# Designing a minibinder against RNA polymerase subunit sigma-24

The target is RNA polymerase subunit sigma-24 from Eubacteriales, or possibly one domain of it: MDSCSEAYSRFLSGDKDAMTEIIIGYRDGLLLFLKGIVGDIYIAEDIMEQTFMLLAIKKPRDKGGSSFKTWLYTIARNLAIDYLRKKRRSNEVDIETIGEIWNDENLLEEKYIKKEEQILIRRAMNNLRNEYRQVLWLSYFEEMSNKEISKVMKKSIRSVEAMLYRAKKALREELEKEGINGVND

The starting design is a 71-residue minibinder: ESKFEKFIRALRELRRSSRNGNREDTREELEEIADEVKKEGLSEEDRFILLIRALIFFPVDIVDDVFFKLV

Modelled complex:
Amino acid sequence: MDSCSEAYSRFLSGDKDAMTEIIIGYRDGLLLFLKGIVGDIYIAEDIMEQTFMLLAIKKPRDKGGSSFKTWLYTIARNLAIDYLRKKRRSNEVDIETIGEIWNDENLLEEKYIKKEEQILIRRAMNNLRNEYRQVLWLSYFEEMSNKEISKVMKKSIRSVEAMLYRAKKALREELEKEGINGVND
Amino acid sequence: ESKFEKFIRALRELRRSSRNGNREDTREELEEIADEVKKEGLSEEDRFILLIRALIFFPVDIVDDVFFKLV
């Protein structure tokens, strides 16, 4: 059980230190997840900021039925998808114009992901379809169940199961192209 | 632009400039911002908002000194 699930309840009851715990606990993983959606670390940081500030200022209450982590990732993903939709409506279609990934992301990745083989896996995921990157991140690095992922991505549990199967196959093919054999997740 | 809003902008500008900078320079600039925040007598709520934005923008080990100065 994530200790931060109680932290938000404490924050809503007036314990401001609880929000500090939430941000410290979730910042790095959420940032990497968001970067995988929007492709730009600065935009991902802005969306992460919007997510945490929504919680800190508006103090919304979850309707229940999911963990705080699942709910947090749902809010953040919604904001990221809204950004992508707004970008498309402005006729700005270059989602991947930002060049080389900055050193800050490599340091963040290495801090958050402790196993070297998992770092290689995450980097191979960058060559996959956007939704494949999301479902693999949520499943492997955030260790969410298919039910939790279905809430975050707003898909049926069966759709998540099928997508995860295809995403794992695509990941294996990508790792084989790069000469990385024997990694089975 | 209020002084609170100027501090928010200063934190965002530091985040942007720190992208290719070293950690010691970032820490020093963050401490300077925190010192100015302390001098301005902002409300407890405004100082809290600045703290959480700093935690969002920067690694926690850099922010720890800023936290003590803002409280």

The site combines a hydrophobic patch with an acidic flank. At the start, binder helix 3 lays F48, I52, L55 and I56 across the patch, which includes target F11, M19, I23, I24, F52 and M53, and its backbone hydrogen-bonds to target R27. On the flank, binder R12 and R53 form salt bridges with target E49, and binder R15 pairs with target D46. All structures and binding outcomes here come from computed predictions, not measurements.

1. The first swap is F48P in helix 3, where the phenylalanine rests against target F11, K16 and M19. F48P seems to diminish predicted affinity sharply, and it is dropped. The binder can no longer be placed reliably on the target. Proline removes the aromatic ring and cannot donate a backbone hydrogen bond, so it probably harms both the packing and the helix.

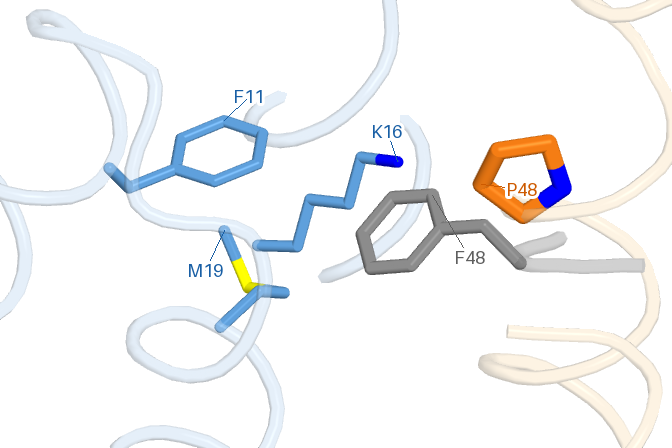
F48P, with the old side chain in gray, the new one in orange, and target F11, K16 and M19 in blue. Each close-up shows one of several predicted models, with close polar atoms joined by dashes; a bond that most other predictions lack is treated as absent in the text.

2. F48W replaces the same ring beside target F11, K16 and M19. When it comes to this swap, predicted binding gets better, making it the running best. Tryptophan keeps target F11 and M19 and reaches A56 and I57, so its larger ring likely fills the patch more fully. The binder also shifts: its R15 and R19 leave target D46 and Y42 for target loop residues W102 and I101.

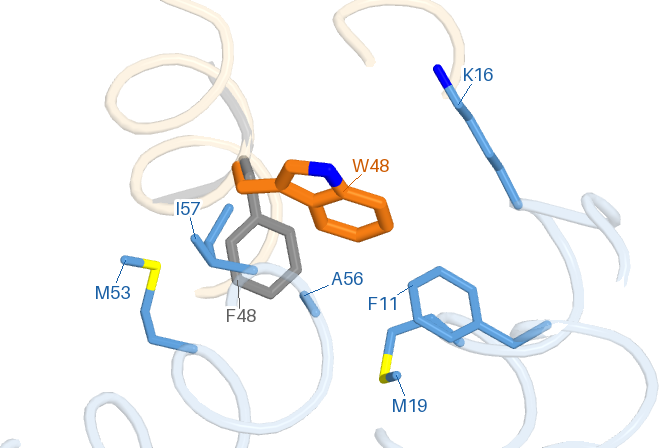
F48W, with the old binder laid onto the new pose, among target F11, M19, A56 and I57.

3. R19Y changes a helix 1 arginine that lies against target I101. Relative to the running best, predicted binding is about unchanged, and the swap is not kept. Tyrosine meets target N103 instead, apparently trading one loop contact for another of similar worth.

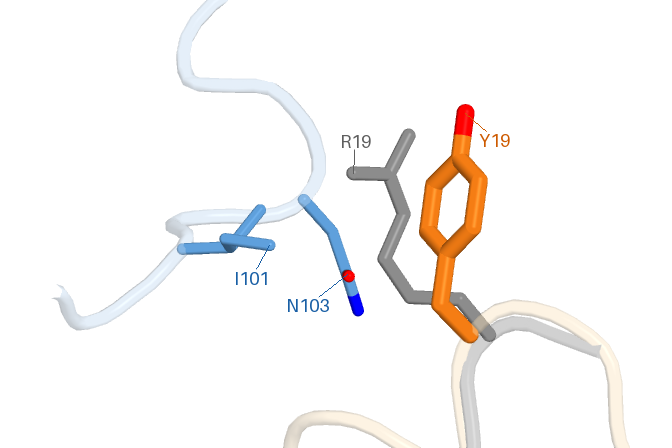
R19Y beside target I101 and N103.

4. R16Y/L55F alters a helix 1 arginine hydrogen-bonded to the backbone of target G99 and a helix 3 leucine touching target T20 and I23. The pair seems to leave predicted affinity intact, and neither swap is kept. Binder Y16 finds no lasting partner, while F55 adds target I24 and retains the backbone bond to target R27. Gains and losses, here and elsewhere, may cancel.

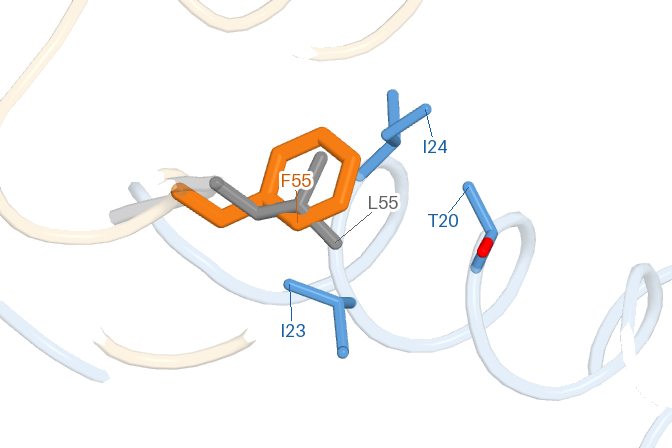
L55F with target T20, I23 and I24.

5. E45R/F57Y changes two helix 3 residues: binder E45 leans on target I57, and binder F57 grazes target E45 and E100. With this pair, modelled binding stays about where it was, so the running best stands. The arginine still meets target I57 and the tyrosine only brushes target E45, which suggests that neither position gains a new role.

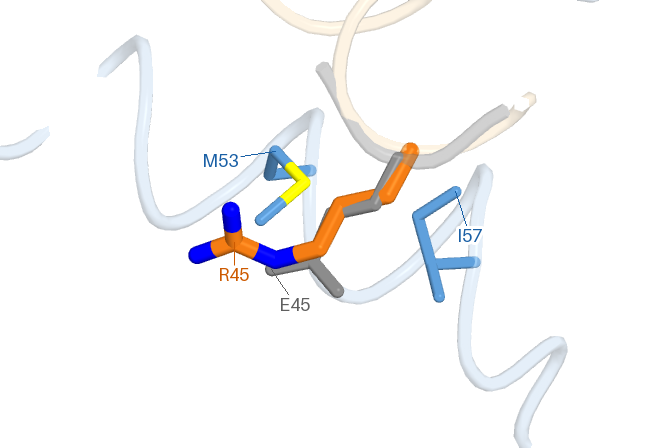
Binder swap E45R near target M53 and I57.

6. R19L puts leucine in place of the arginine touching target I101. Against the running best, expected binding is much the same, and arginine stays. Leucine makes no persistent target contact, so this position probably contributes little.

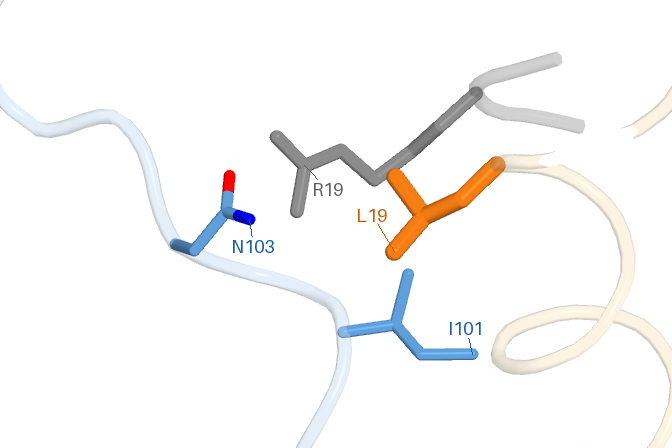
R19L with target I101 and N103.

7. In R15Y/L55M, the helix 1 arginine bridges to target E45 and E100 and touches W102, while the leucine sits on target T20 and I23. The pair seems to diminish predicted affinity greatly and is discarded. The binder shifts, its M55 adds target I24, and its Y15 merely skims target W102. The lost salt bridges are a plausible cause, though this step cannot separate the swaps.

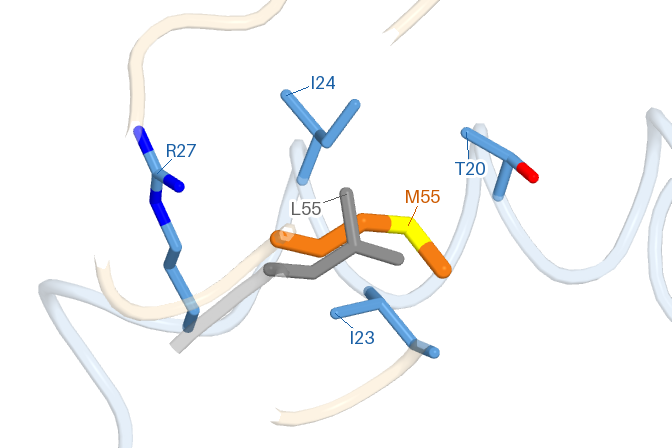
L55M among target T20, I23, I24 and R27.

8. R12K shortens a helix 1 side chain that pairs with target E100. As for predicted binding, it stays about level, and the swap is not carried forward. Lysine pairs with target E96 instead, suggesting that either positive side chain can find an acidic partner here.

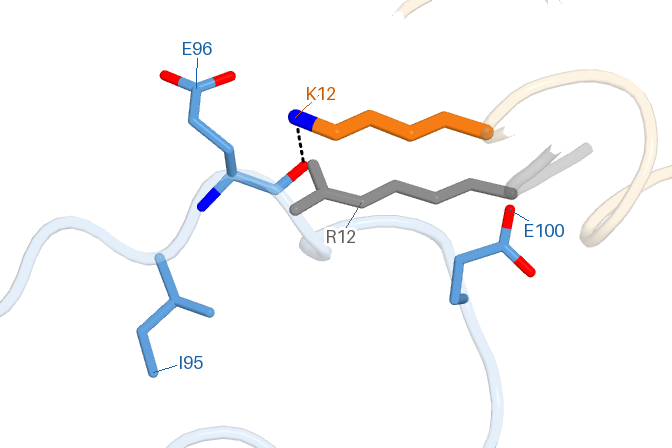
R12K near target I95, E96 and E100.

9. R53G/V60W replaces a helix 3 arginine bridging to target D46 and E49, and a loop valine resting on target I24. Relative to the running best, computed binding deteriorates severely, and both swaps are dropped. No dependable bound arrangement emerges. Glycine removes a charge and may loosen the helix, while tryptophan may crowd the loop; either or both could be responsible.

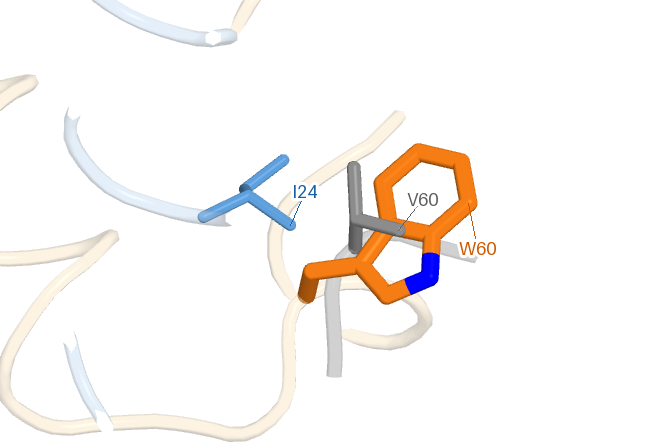
V60W beside target I24.

10. R15M changes only the arginine that engages target E45, E100 and W102. It seems to diminish predicted affinity and is set aside. Methionine touches target I101 but cannot form salt bridges, so a long, neutral side chain appears insufficient on this acidic surface.

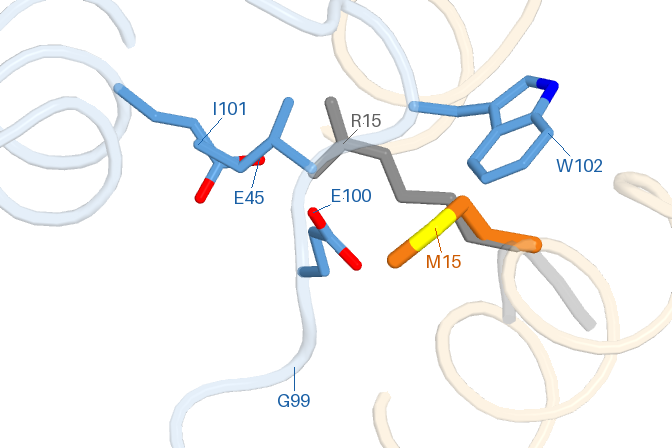
R15M with target E45, E100, I101 and W102.

11. E44Q neutralizes a binder glutamate that pairs with target K16. Here, predicted binding gets worse, so glutamate stays. Glutamine hardly reaches that lysine, and binder R15 loses its contact with target W102. Since glutamine and glutamate are similar in size, the missing charge is the likely cause.

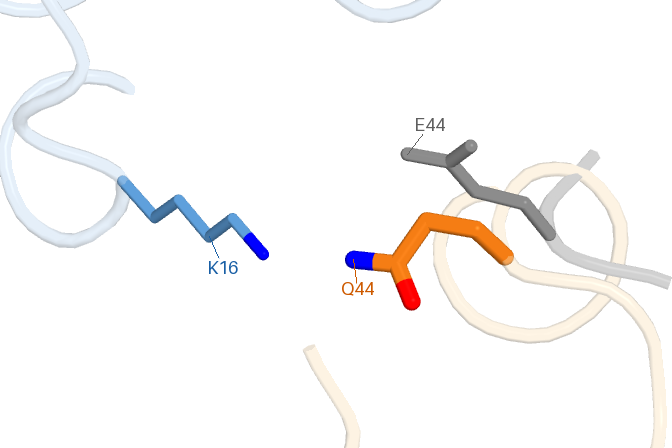
E44Q beside target K16.

12. R9E/I49L changes a helix 1 arginine with no stable target contact and a helix 3 isoleucine touching target M53. Compared with the running best, predicted binding improves, and both swaps are carried forward with F48W. Leucine touches target E49 as well as M53, binder I52 regains target I23, and binder E9 has no steady partner. Leucine may fit better, or glutamate may ease repulsion within the arginine-rich helix 1, but neither can be credited alone.

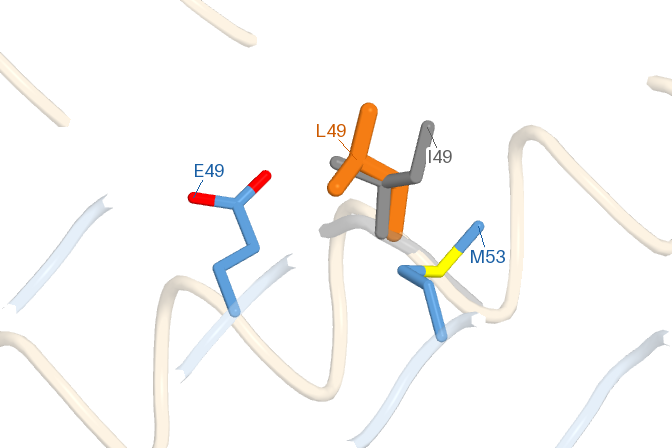
I49L with target E49 and M53.

13. V60R replaces the loop valine lying against target I24. It seems to weaken predicted affinity and is not kept. Arginine still touches that isoleucine, so the contacts do not explain the loss, although a charge may be poorly suited to this nonpolar neighbor.

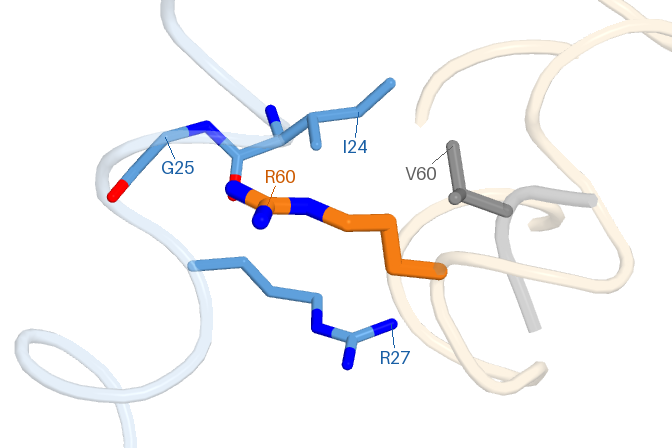
V60R near target I24, G25 and R27.

14. R15K puts lysine in place of the arginine bridging to target E45 and E100. When it comes to this swap, modelled binding gets worse, and arginine stays. Lysine loses both bridges, instead touching target I101 and hydrogen-bonding to N103. Charge alone appears insufficient: arginine's longer reach and forked tip probably help it hold both glutamates.

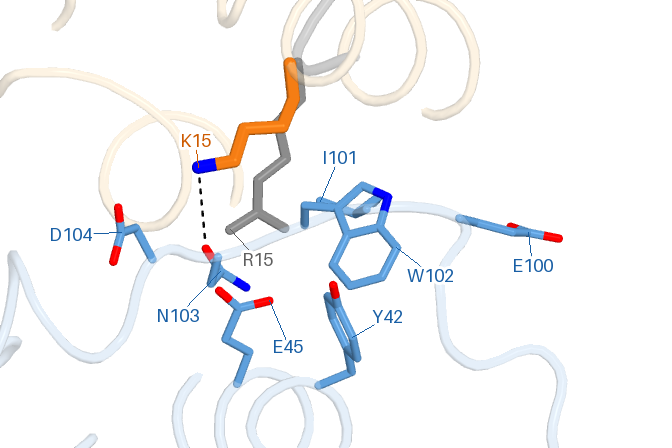
R15K among target E45, E100, I101 and N103.

15. In R19Y/I52L, the arginine hydrogen-bonds to the backbone of target I101, and the helix 3 isoleucine nestles among target I23, E49, F52 and M53. Relative to the running best, predicted binding persists roughly unchanged, and the pair is not kept. In a shifted pose, binder L52 touches target M19, I23 and M53, while binder Y19 meets target I41, Y42 and E45. New helix 1 contacts may offset helix 3 losing its hold on target I57.

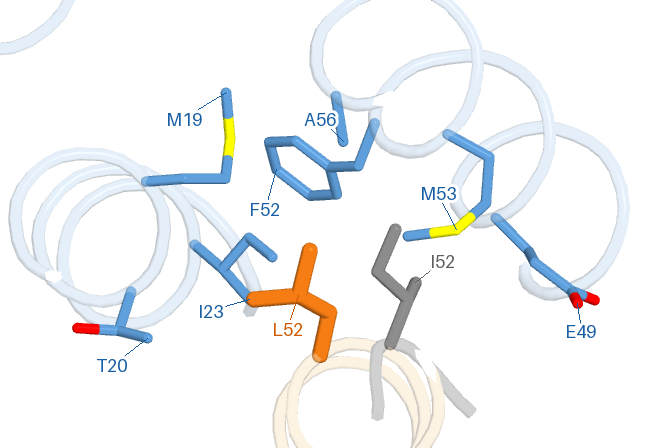
I52L among target M19, I23, E49, F52 and M53.

16. R15K/I52L changes that same isoleucine along with the arginine paired with target E45 and E100. The combination seems to diminish expected affinity and is dropped. The pose shifts again, the leucine packs as in step 15, and lysine bridges only to target E45. The decline fits the cost of R15K alone in step 14.

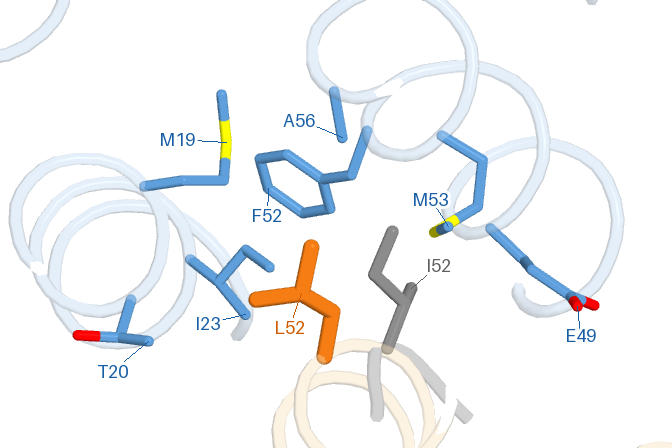
I52L with target M19, T20, I23, F52 and M53.

17. R19Y/K69P alters the arginine bonded to target I101 and a helix 4 lysine with no regular target contact. For this pair, predicted binding gets much worse, and the running best stands. Neither new residue holds onto the target. Because R19Y is tolerated in steps 3 and 15, proline disturbing helix 4 is the likelier cause, though it is never tested alone.

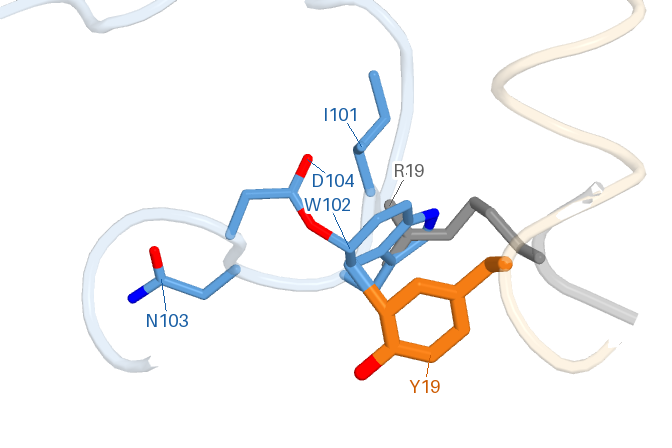
R19Y near target I101, W102, N103 and D104.

18. R15K/F57Y replaces the arginine linking target E45 and E100 and the phenylalanine brushing target E45. Relative to the running best, computed binding deteriorates steeply, and the pair is rejected. Lysine has no lasting target contact, while tyrosine still only grazes target E45. The lost bridges likely contribute, but the contacts do not clearly explain why the drop exceeds that of R15K alone.

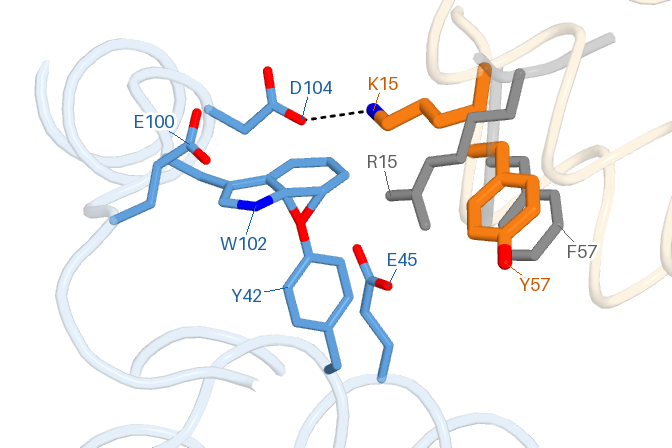
R15K/F57Y with target Y42, E45, E100, W102 and D104.

The overall best is R9E/F48W/I49L from step 12, which has a confidently modelled interface and is predicted to bind far better than the start: ESKFEKFIEALRELRRSSRNGNREDTREELEEIADEVKKEGLSEEDRWLLLIRALIFFPVDIVDDVFFKLV

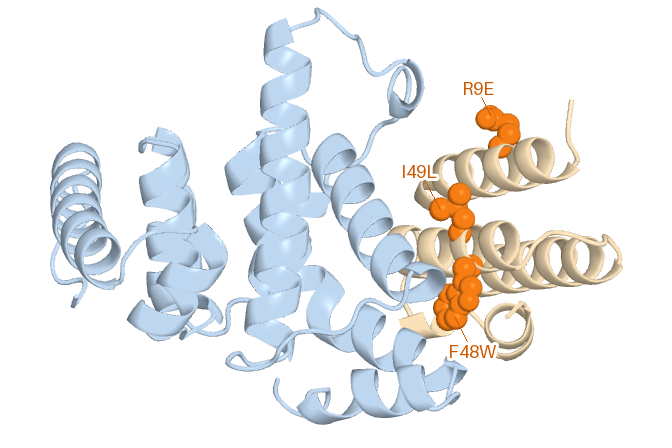
The final complex, with the target pale blue, the binder pale orange, and side chains that differ from the start as orange spheres.

The predictions favor a hydrophobic helix 3 face bordered by matching charges. Tryptophan at binder position 48 spans target F11, M19, A56 and I57, and it is the only swap that improves predicted binding on its own. Aliphatic side chains at binder positions 49, 52, 55 and 56 complete that face, with leucine at 49 favored in the company of R9E. Binder V60 covers target I24, and the backbone at binder positions 55 and 58 hydrogen-bonds to target R27.

Around this core, the predictions favor arginine specifically at binder position 15, facing target E45 and E100, and glutamate at 44, near target K16. Binder R53 pairs with target E49, position 12 accepts arginine or lysine, and position 19 is permissive. They argue against replacing binder R15, neutralizing E44, putting arginine at 60 or introducing proline into the helices, and against the R53G/V60W combination.